# Design review: a minibinder against plasmid stabilization system protein

Target, plasmid stabilization system protein: MQVEWLKTALKNLDDEAAYISLENPAAAVAFVEALQISVKQLASFPALGREGRIAGTREWPLPDWPYLIPYRIRNGRLQVLRIFHTRRQPPLVW

Starting minibinder: MSKKEELKEVKKVFKAQDKKIKKYKGKPAKKIRKLLKKFFKKYNDPDALIAFNIAYTLVRIRLKASGSLTEAEVEKFFEKEAKFYQ

Predicted complex (target, then binder):
Amino acid sequence: MQVEWLKTALKNLDDEAAYISLENPAAAVAFVEALQISVKQLASFPALGREGRIAGTREWPLPDWPYLIPYRIRNGRLQVLRIFHTRRQPPLVW
Amino acid sequence: MSKKEELKEVKKVFKAQDKKIKKYKGKPAKKIRKLLKKFFKKYNDPDALIAFNIAYTLVRIRLKASGSLTEAEVEKFFEKEAKFYQ
Repeated sequence: MQVEWLKTALKNLDDEAAYISLENPAAAVAFVEALQISVKQLASFPALGREGRIAGTREWPLPDWPYLIPYRIRNGRLQVLRIFHTRRQPPLVW
Repeated sequence: MSKKEELKEVKKVFKAQDKKIKKYKGKPAKKIRKLLKKFFKKYNDPDALIAFNIAYTLVRIRLKASGSLTEAEVEKFFEKEAKFYQ
């Protein structure tokens, strides 16, 4: 399945990786790599994530990181909606 | 969203990333931006542009942490990311 990253998801990735890199650049690289591995898994097996808190979405917890990947299937594509930190209050709309 | 509209949105994110790299001083940053621009022109596809956006993030992290990054390292990042999204 083809992957589409929404503009906001790409911005989230950039902002969160930059934040992590202030403390540990190697950790920031590991974070980006973990995200990419998870997105590829979800593109192959989109039912792996749990039903999302927002209708029509699913959520995948990033292993070993306090982040969620909310996503959906649209037009035969896996749409990555956000890279969301689990300690934040989620928005009403992704 | 049409493929043309997707490409337009991804290009906006790419321009924002390029702006952030401009803030780093020195010849390595200038060379890296020139190389990234070359890859952007070579891979004119929304999926390839997503890979370039992620590679830009990785390059910026390395530049900030070390102050240096070789052209070979940048090429390796972009080739890896381009293959990932093929």

Every structure, gain and loss described here was computed, not measured.

## 1. Candidate p.Gln17Phe

The change p.Gln17Phe, in helix 1 of the binder, was predicted to disfavor binding. The glutamine had formed a hydrogen bond with target Asp14, which a phenyl ring cannot supply. The candidate could not be placed reliably on the target, and the starting design remained the current lead.

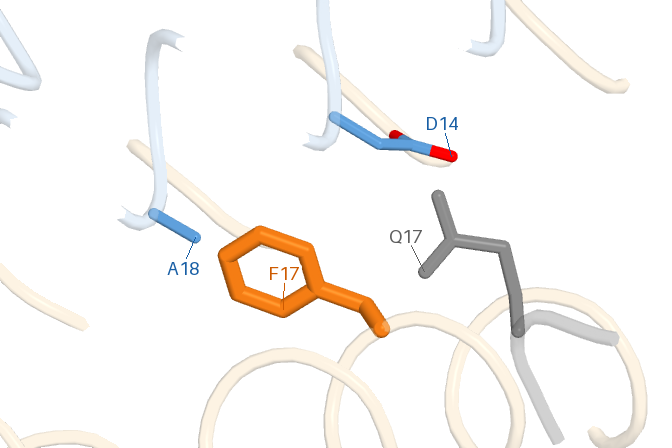
Close-up of p.Gln17Phe, with the old side chain in gray, the new one in orange, and target Asp14 and Ala18 in blue. Throughout, dashed lines are the polar contacts of just the one model drawn; a bond that most other predictions lack is treated as absent in the text.

## 2. Candidate p.Glu6Arg

In silico, the affinity of p.Glu6Arg improved over the current lead. In helix 1, binder Glu6 had paired with target Arg77 while lying near the like-charged target Glu4. Arginine sat near Arg77 as a like charge itself, but binder Asp47 took over the salt bridge, and binder Ile50 gained packing against target Leu10. Relief of the acidic repulsion and these new contacts probably outweighed the cost. The change was carried forward.

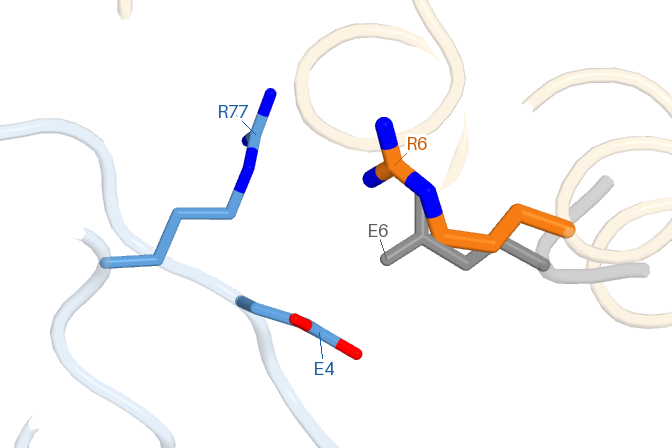
The p.Glu6Arg change with target Glu4 and Arg77.

## 3. Candidate p.Gln17Phe

After p.Gln17Phe, now on the Arg6 background, the binder showed a large loss in predicted affinity. Binder Gln17 only grazed target Asp14 in the current lead, so a lost hydrogen bond could hardly be the whole explanation. No dependable bound structure emerged to clarify it, and the change was dropped.

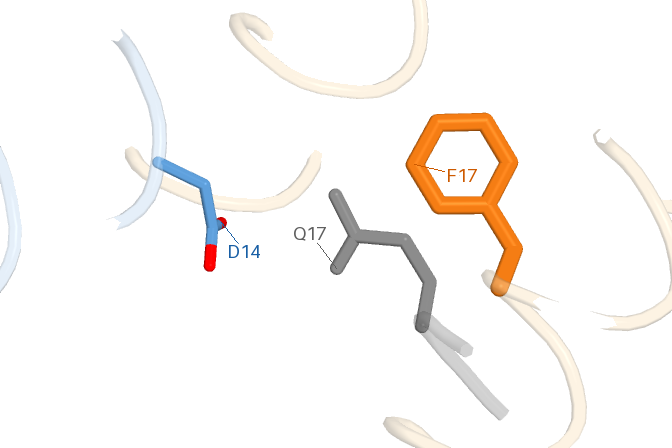
The p.Gln17Phe variant laid onto the earlier design's pose, with target Asp14.

## 4. Candidate p.Ile54Asn/p.Lys80Tyr

With p.Ile54Asn/p.Lys80Tyr present, the binder's modelled hold loosened sharply. Its Ile54, in helix 3, had rested against target Trp5, Leu10 and Leu13, and its Lys80, in helix 4, had formed a salt bridge with target Glu33. A polar amide probably suited that hydrophobic patch poorly, and tyrosine removed the positive charge. The new binding mode was uncertain and the effects could not be separated. Neither change was kept.

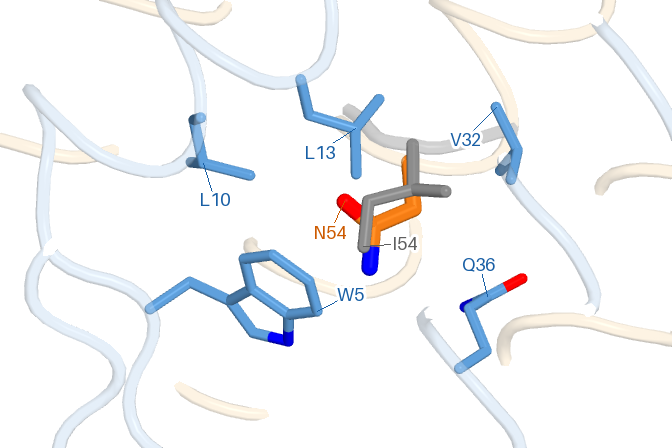
The p.Ile54Asn change laid onto the earlier design's pose, with target Trp5, Leu10, Leu13, Val32 and Gln36.

## 5. Candidate p.Phe84Glu

All told, p.Phe84Glu was predicted to bind much more weakly than the current lead. Binder Phe84, in helix 4, had lain against target Gln36 and Lys40. Glutamate might have paired with that lysine, but the candidate gave no trustworthy complex, leaving the cause unresolved. It was set aside.

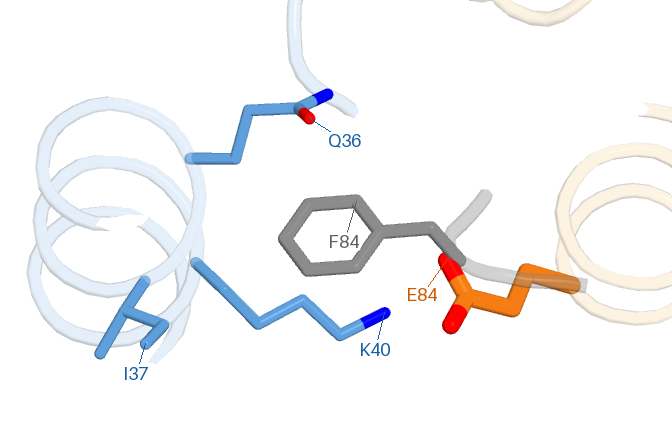
The p.Phe84Glu variant laid onto the earlier design's pose, with target Gln36, Ile37 and Lys40.

## 6. Candidate p.Glu9Asp/p.Lys12Glu

The pair p.Glu9Asp/p.Lys12Glu, in helix 1, strongly favored binding in the prediction. Binder Asp9 kept the packing and salt bridge that glutamate had made with target Lys7. Binder Lys12 had lacked a stable partner, whereas Glu12 also packed and paired with Lys7. Binder Arg6 and Ile50 gained contact with target Glu4 as well. Replacing a positive charge with a negative one beside a target lysine plausibly helped, although neither change was tested alone. Both entered the current lead.

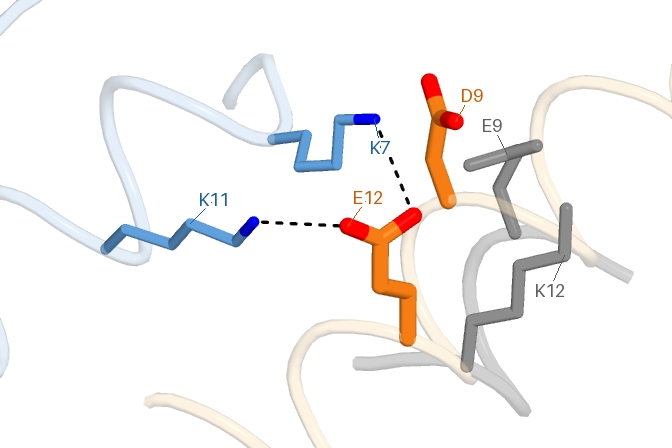
The p.Glu9Asp/p.Lys12Glu changes with target Lys7 and Lys11.

## 7. Candidate p.Thr70Ser/p.Phe84Lys

The computed affinity of p.Thr70Ser/p.Phe84Lys improved over the current lead. Binder position 70, in a loop, made no lasting target contact before or after. Binder Lys84 gave up the ring's packing against target Gln36 and Lys40. Binder Glu81 also lost its hydrogen bond to Gln36, and binder Tyr85 lost its packing with target Val3 and its hydrogen bond to target Trp5. These losses did not explain the gain, but they suggested that the helix 4 contacts were dispensable. Both changes were retained.

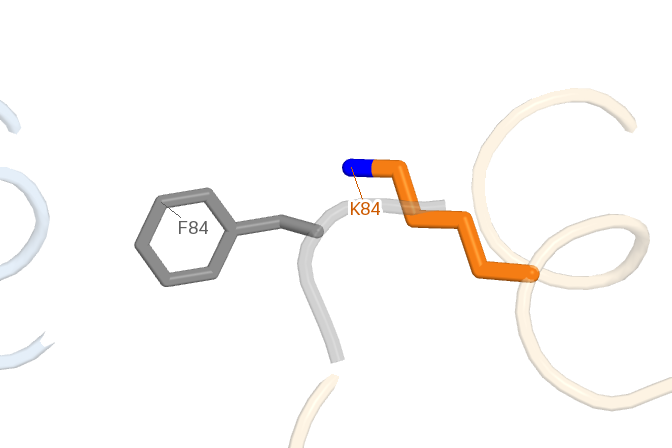
The p.Phe84Lys change, with the old binder laid onto the new pose and no target residue near enough to draw.

## 8. Candidate p.Gln17Phe

After p.Gln17Phe was applied to the updated lead, predicted affinity fell steeply. Binder Gln17 had again only brushed target Asp14, and the variant had no reliable placement. The contacts offered little explanation, and glutamine stayed.

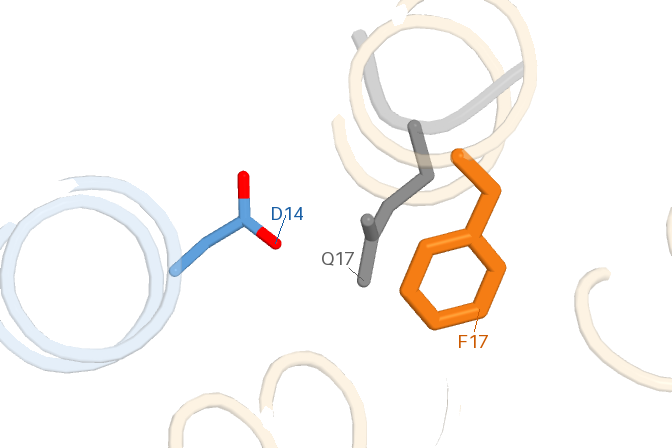
The p.Gln17Phe variant superimposed on the earlier design's pose, with target Asp14.

## 9. Candidate p.Gln17Phe/p.Asn44Lys

With p.Gln17Phe/p.Asn44Lys in place, the binder's hold was predicted to loosen greatly. Binder Phe17 packed against target Lys11 and Asp14, where glutamine had only skimmed Asp14, while binder Ile50 lost contact with target Glu4. Binder loop position 44 had no steady partner in either form. Covering charged groups with a nonpolar ring may have cost more than the packing returned. Neither change was adopted.

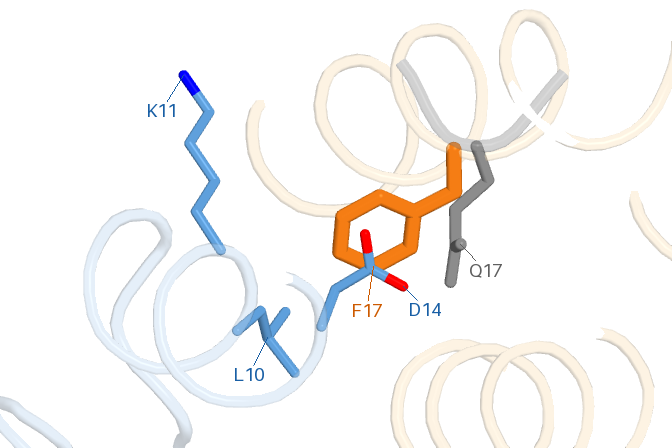
The p.Gln17Phe change with target Leu10, Lys11 and Asp14.

## 10. Candidate p.Gln17Phe/p.Glu75Ile

Overall, p.Gln17Phe/p.Glu75Ile was expected to bind more weakly than the current lead. The ring again lay against target Lys11 and Asp14, and binder position 75, in helix 4, made no persistent contact as either residue. The pair was dropped. Every candidate carrying binder Phe17 had lost ground, consistent with a poor match between the ring and this charged surface.

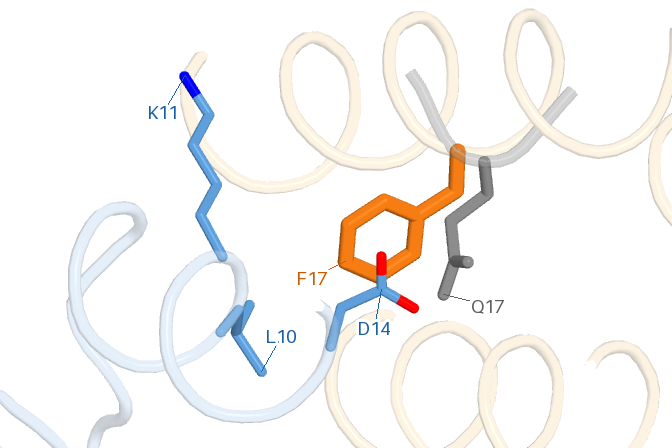
Target Leu10, Lys11 and Asp14 around the p.Gln17Phe change.

## 11. Candidate p.Lys20Tyr/p.Arg62Leu

The changes p.Lys20Tyr/p.Arg62Leu, in helices 1 and 3, strongly disfavored modelled binding. Binder Lys20 had formed salt bridges with target Asp14 and Asp15, whereas tyrosine found no stable partner. Binder Leu62 preserved the arginine's packing against target Val29. Elsewhere, binder Thr57 lost its packing with target Leu13 and Asp14, although binder Asn53 reached target Leu10. The lost charge pairing was the likeliest cause, but it was not isolated. The current lead stood.

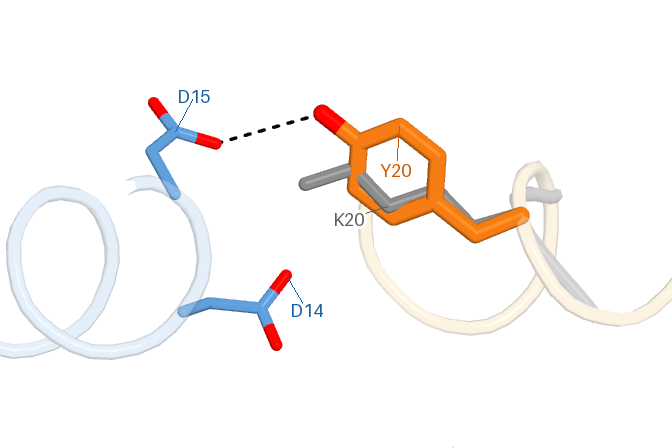
The p.Lys20Tyr change with target Asp14 and Asp15.

## 12. Candidate p.Asp47Val

In silico, the affinity of p.Asp47Val declined sharply relative to the current lead. Binder Asp47, in helix 3, had paired with target Arg77; valine touched target Gln2 instead. Binder Arg6 now packed against Arg77, and binder Asn53 against target Leu10. Removing the acid probably left the neighboring arginines without a compensating charge, so aspartate appeared the better fit and was kept.

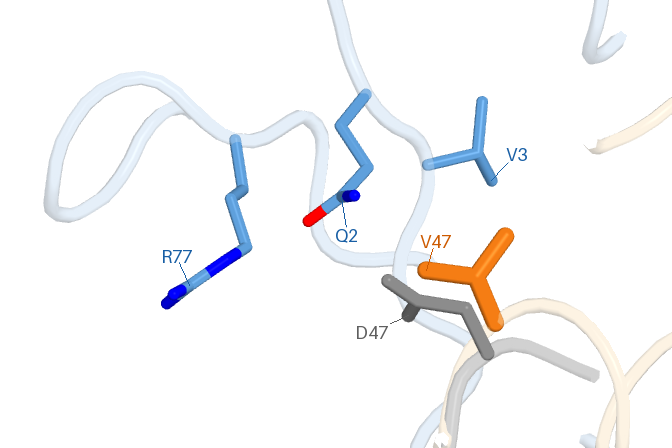
The p.Asp47Val change with target Gln2, Val3 and Arg77.

## 13. Candidate p.Thr57Arg

After p.Thr57Arg, the binder showed a large loss in computed affinity. Its Thr57, in helix 3, had fitted against target Leu13 and Asp14 and hydrogen bonded to the latter. Arginine could in principle pair with that aspartate, but was probably too large for the site. No convincing bound arrangement was found, and the change was discarded.

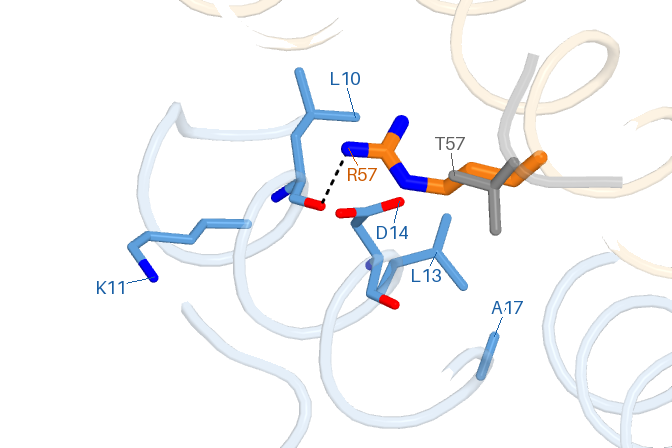
The p.Thr57Arg change with target Leu10, Lys11, Leu13, Asp14 and Ala17.

## 14. Candidate p.Lys64Glu

When p.Lys64Glu was present, the binder's predicted hold loosened. At this helix 3 position, lysine had just reached target Leu22, and glutamate just reached target Ser21. Binder Gln17, Lys20 and Asn53 gained packing with target Asp14, Ala18 and Leu10, respectively, while binder Ile50, Thr57 and Ile61 lost packing with target Glu4, Asp14 and Ala17. The charge reversal may have acted indirectly, by shifting how the helices sat. It was not kept.

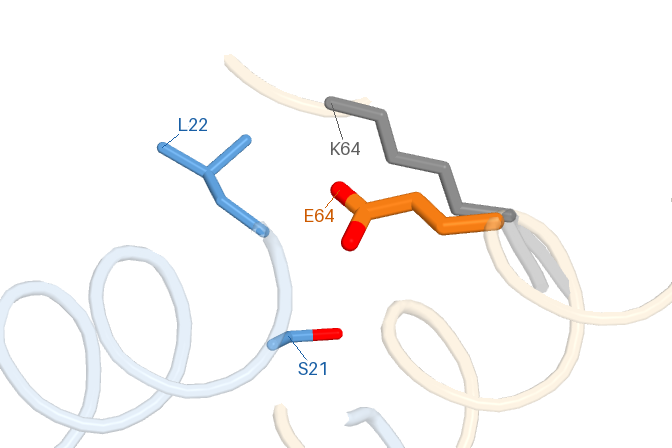
The p.Lys64Glu change with target Ser21 and Leu22.

## 15. Candidate p.Glu12Asp/p.Thr57Arg

All told, p.Glu12Asp/p.Thr57Arg was predicted to bind far more weakly. In the current lead, binder Glu12 paired with target Lys7 and Lys11, and binder Thr57 sat against target Leu13 and Asp14. The candidate's own contacts could not be established. Since arginine alone had caused a large loss, the effect of the shorter acid remained unknown. Both changes were dropped.

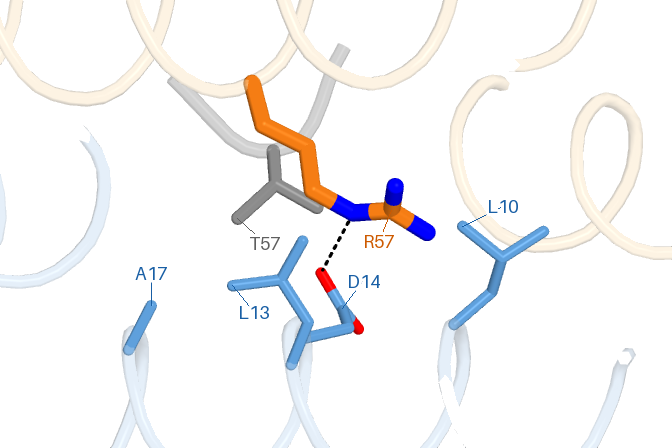
The p.Thr57Arg change with target Leu10, Leu13, Asp14 and Ala17.

## 16. Candidate p.Arg6Glu

The reversion p.Arg6Glu, in helix 1, was computed to disfavor binding. Binder Arg6 by then formed a salt bridge with target Glu4. Glutamate restored the pairing with target Arg77 but again put a negative charge beside Glu4. Binder Glu12 and Val13 lost their contacts with target Lys11, and binder Ile50 its packing with Glu4. The result agreed with candidate 2, and arginine stayed.

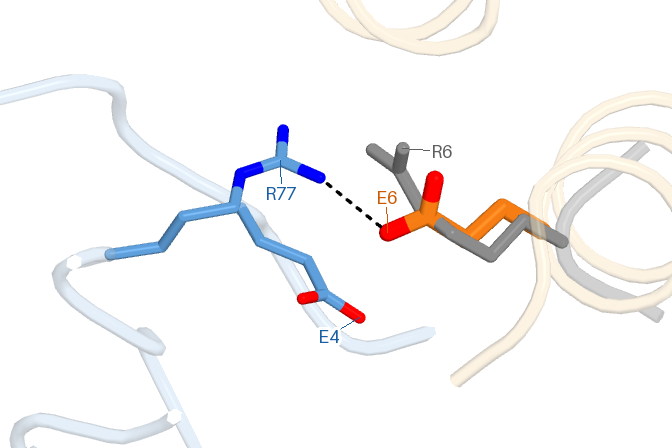
The p.Arg6Glu change with target Glu4 and Arg77.

## 17. Candidate p.Val10Phe

The modelled affinity of p.Val10Phe fell far below that of the current lead. Binder Val10, in helix 1, had scarcely met target Leu10, whereas phenylalanine packed against it. Binder Asn53 also gained contact with that leucine, and binder Glu81 regained its hydrogen bond to target Gln36. The added contacts did not explain the loss, though the ring may have crowded the binder's own helices. Valine was retained.

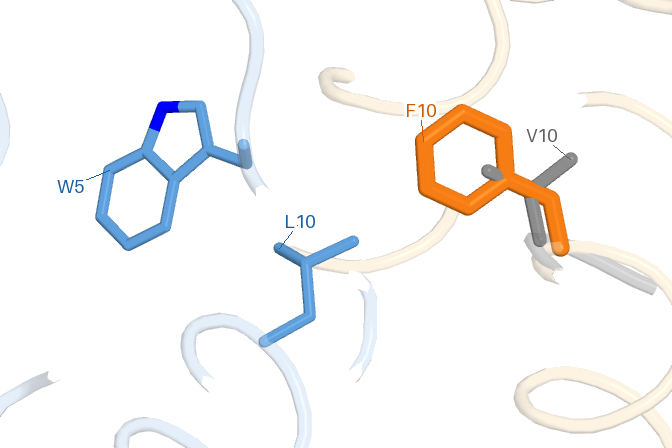
The p.Val10Phe change with target Trp5 and Leu10.

## 18. Candidate p.Ile61Tyr

After p.Ile61Tyr, predicted affinity dropped greatly. Binder Ile61, in helix 3, had nestled among target Ala17, Ser21, Pro25 and Ala28. Tyrosine lost Pro25 but packed against target Ala18 and hydrogen bonded to its backbone. Binder Gln17 and Arg62 also gained polar contacts with target Asp14 and Glu33, respectively. However, salt bridges broke between binder Asp9 and target Lys7 and between binder Glu12 and target Lys11, and Glu12 stopped packing against Lys7. The larger ring may have tilted the binder away from those lysines. The change was rejected.

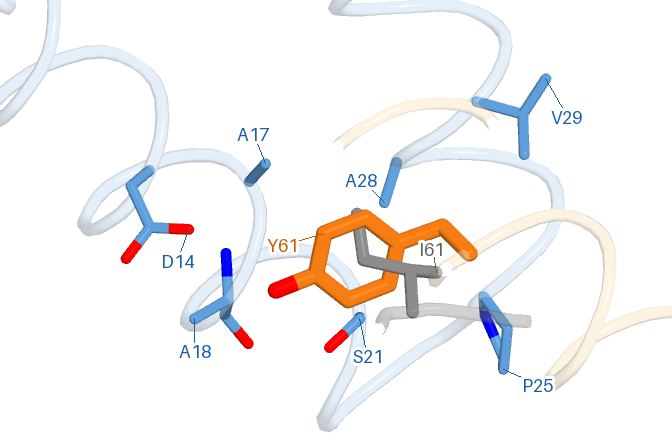
The p.Ile61Tyr change with target Asp14, Ala17, Ala18, Ser21, Pro25, Ala28 and Val29.

## 19. Candidate p.Val13Glu

With p.Val13Glu present, the binder's modelled hold became much looser. Its Val13, in helix 1, had packed against target Lys7, Leu10 and Lys11. Glutamate lost Lys7 and brought a like charge close to target Asp14. Binder Asp9 and Glu12 lost the same contacts as in candidate 18, although binder Asn53 gained packing with Leu10. Repulsion and partial burial of a charge probably both contributed, and the current lead was unchanged.

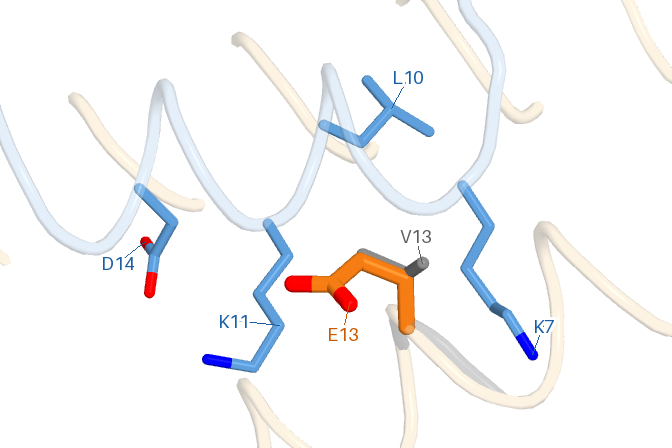
The p.Val13Glu change with target Lys7, Leu10, Lys11 and Asp14.

## The final design

The best design was candidate 7, which carried p.Glu6Arg/p.Glu9Asp/p.Lys12Glu/p.Thr70Ser/p.Phe84Lys. It was predicted to bind far better than the starting design, with a confidently modelled interface.

Final sequence: MSKKERLKDVKEVFKAQDKKIKKYKGKPAKKIRKLLKKFFKKYNDPDALIAFNIAYTLVRIRLKASGSLSEAEVEKFFEKEAKKYQ

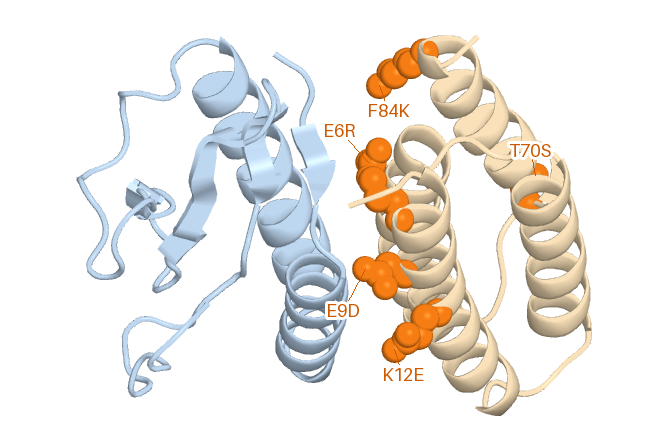
The whole final complex, with the target in pale blue, the binder in pale orange and the side chains that differ from the start as orange spheres.

## What this target wants from a binder

The predictions favored compact hydrophobic side chains along helix 3. Binder Ile50 and Ile54 covered the patch around target Trp5 and Leu10, binder Leu58 met target Val29 and Val32, and binder Ile61 and Ala65 lay by target Pro25. The binder's small, polar Thr57 combined packing with a hydrogen bond to target Asp14, and its Val13 added nonpolar contact from helix 1.

Around this core, the predictions favored complementary charges. On the binder's positive side, Arg6 faced target Glu4, Lys20 faced target Asp14 and Asp15, and Arg60 also paired with Asp14. Binder acids at positions 9 and 12 met the target's Lys7 and Lys11 patch, and binder Asp47 met target Arg77. Binder positions 50, 58, 60 and 65 were never varied, so their roles rested on modelled contacts alone.

The predictions disfavored aromatic replacements at binder positions 10, 17 and 61, arginine at 57, valine at 47, and glutamate at 6, 13, 64 or 84. Asparagine at 54 and tyrosine at 20 also fared poorly, though only in paired changes. Helix 4 contacts appeared expendable, and extra contacts were no guarantee of a predicted gain when they came with added bulk or broken charge pairs.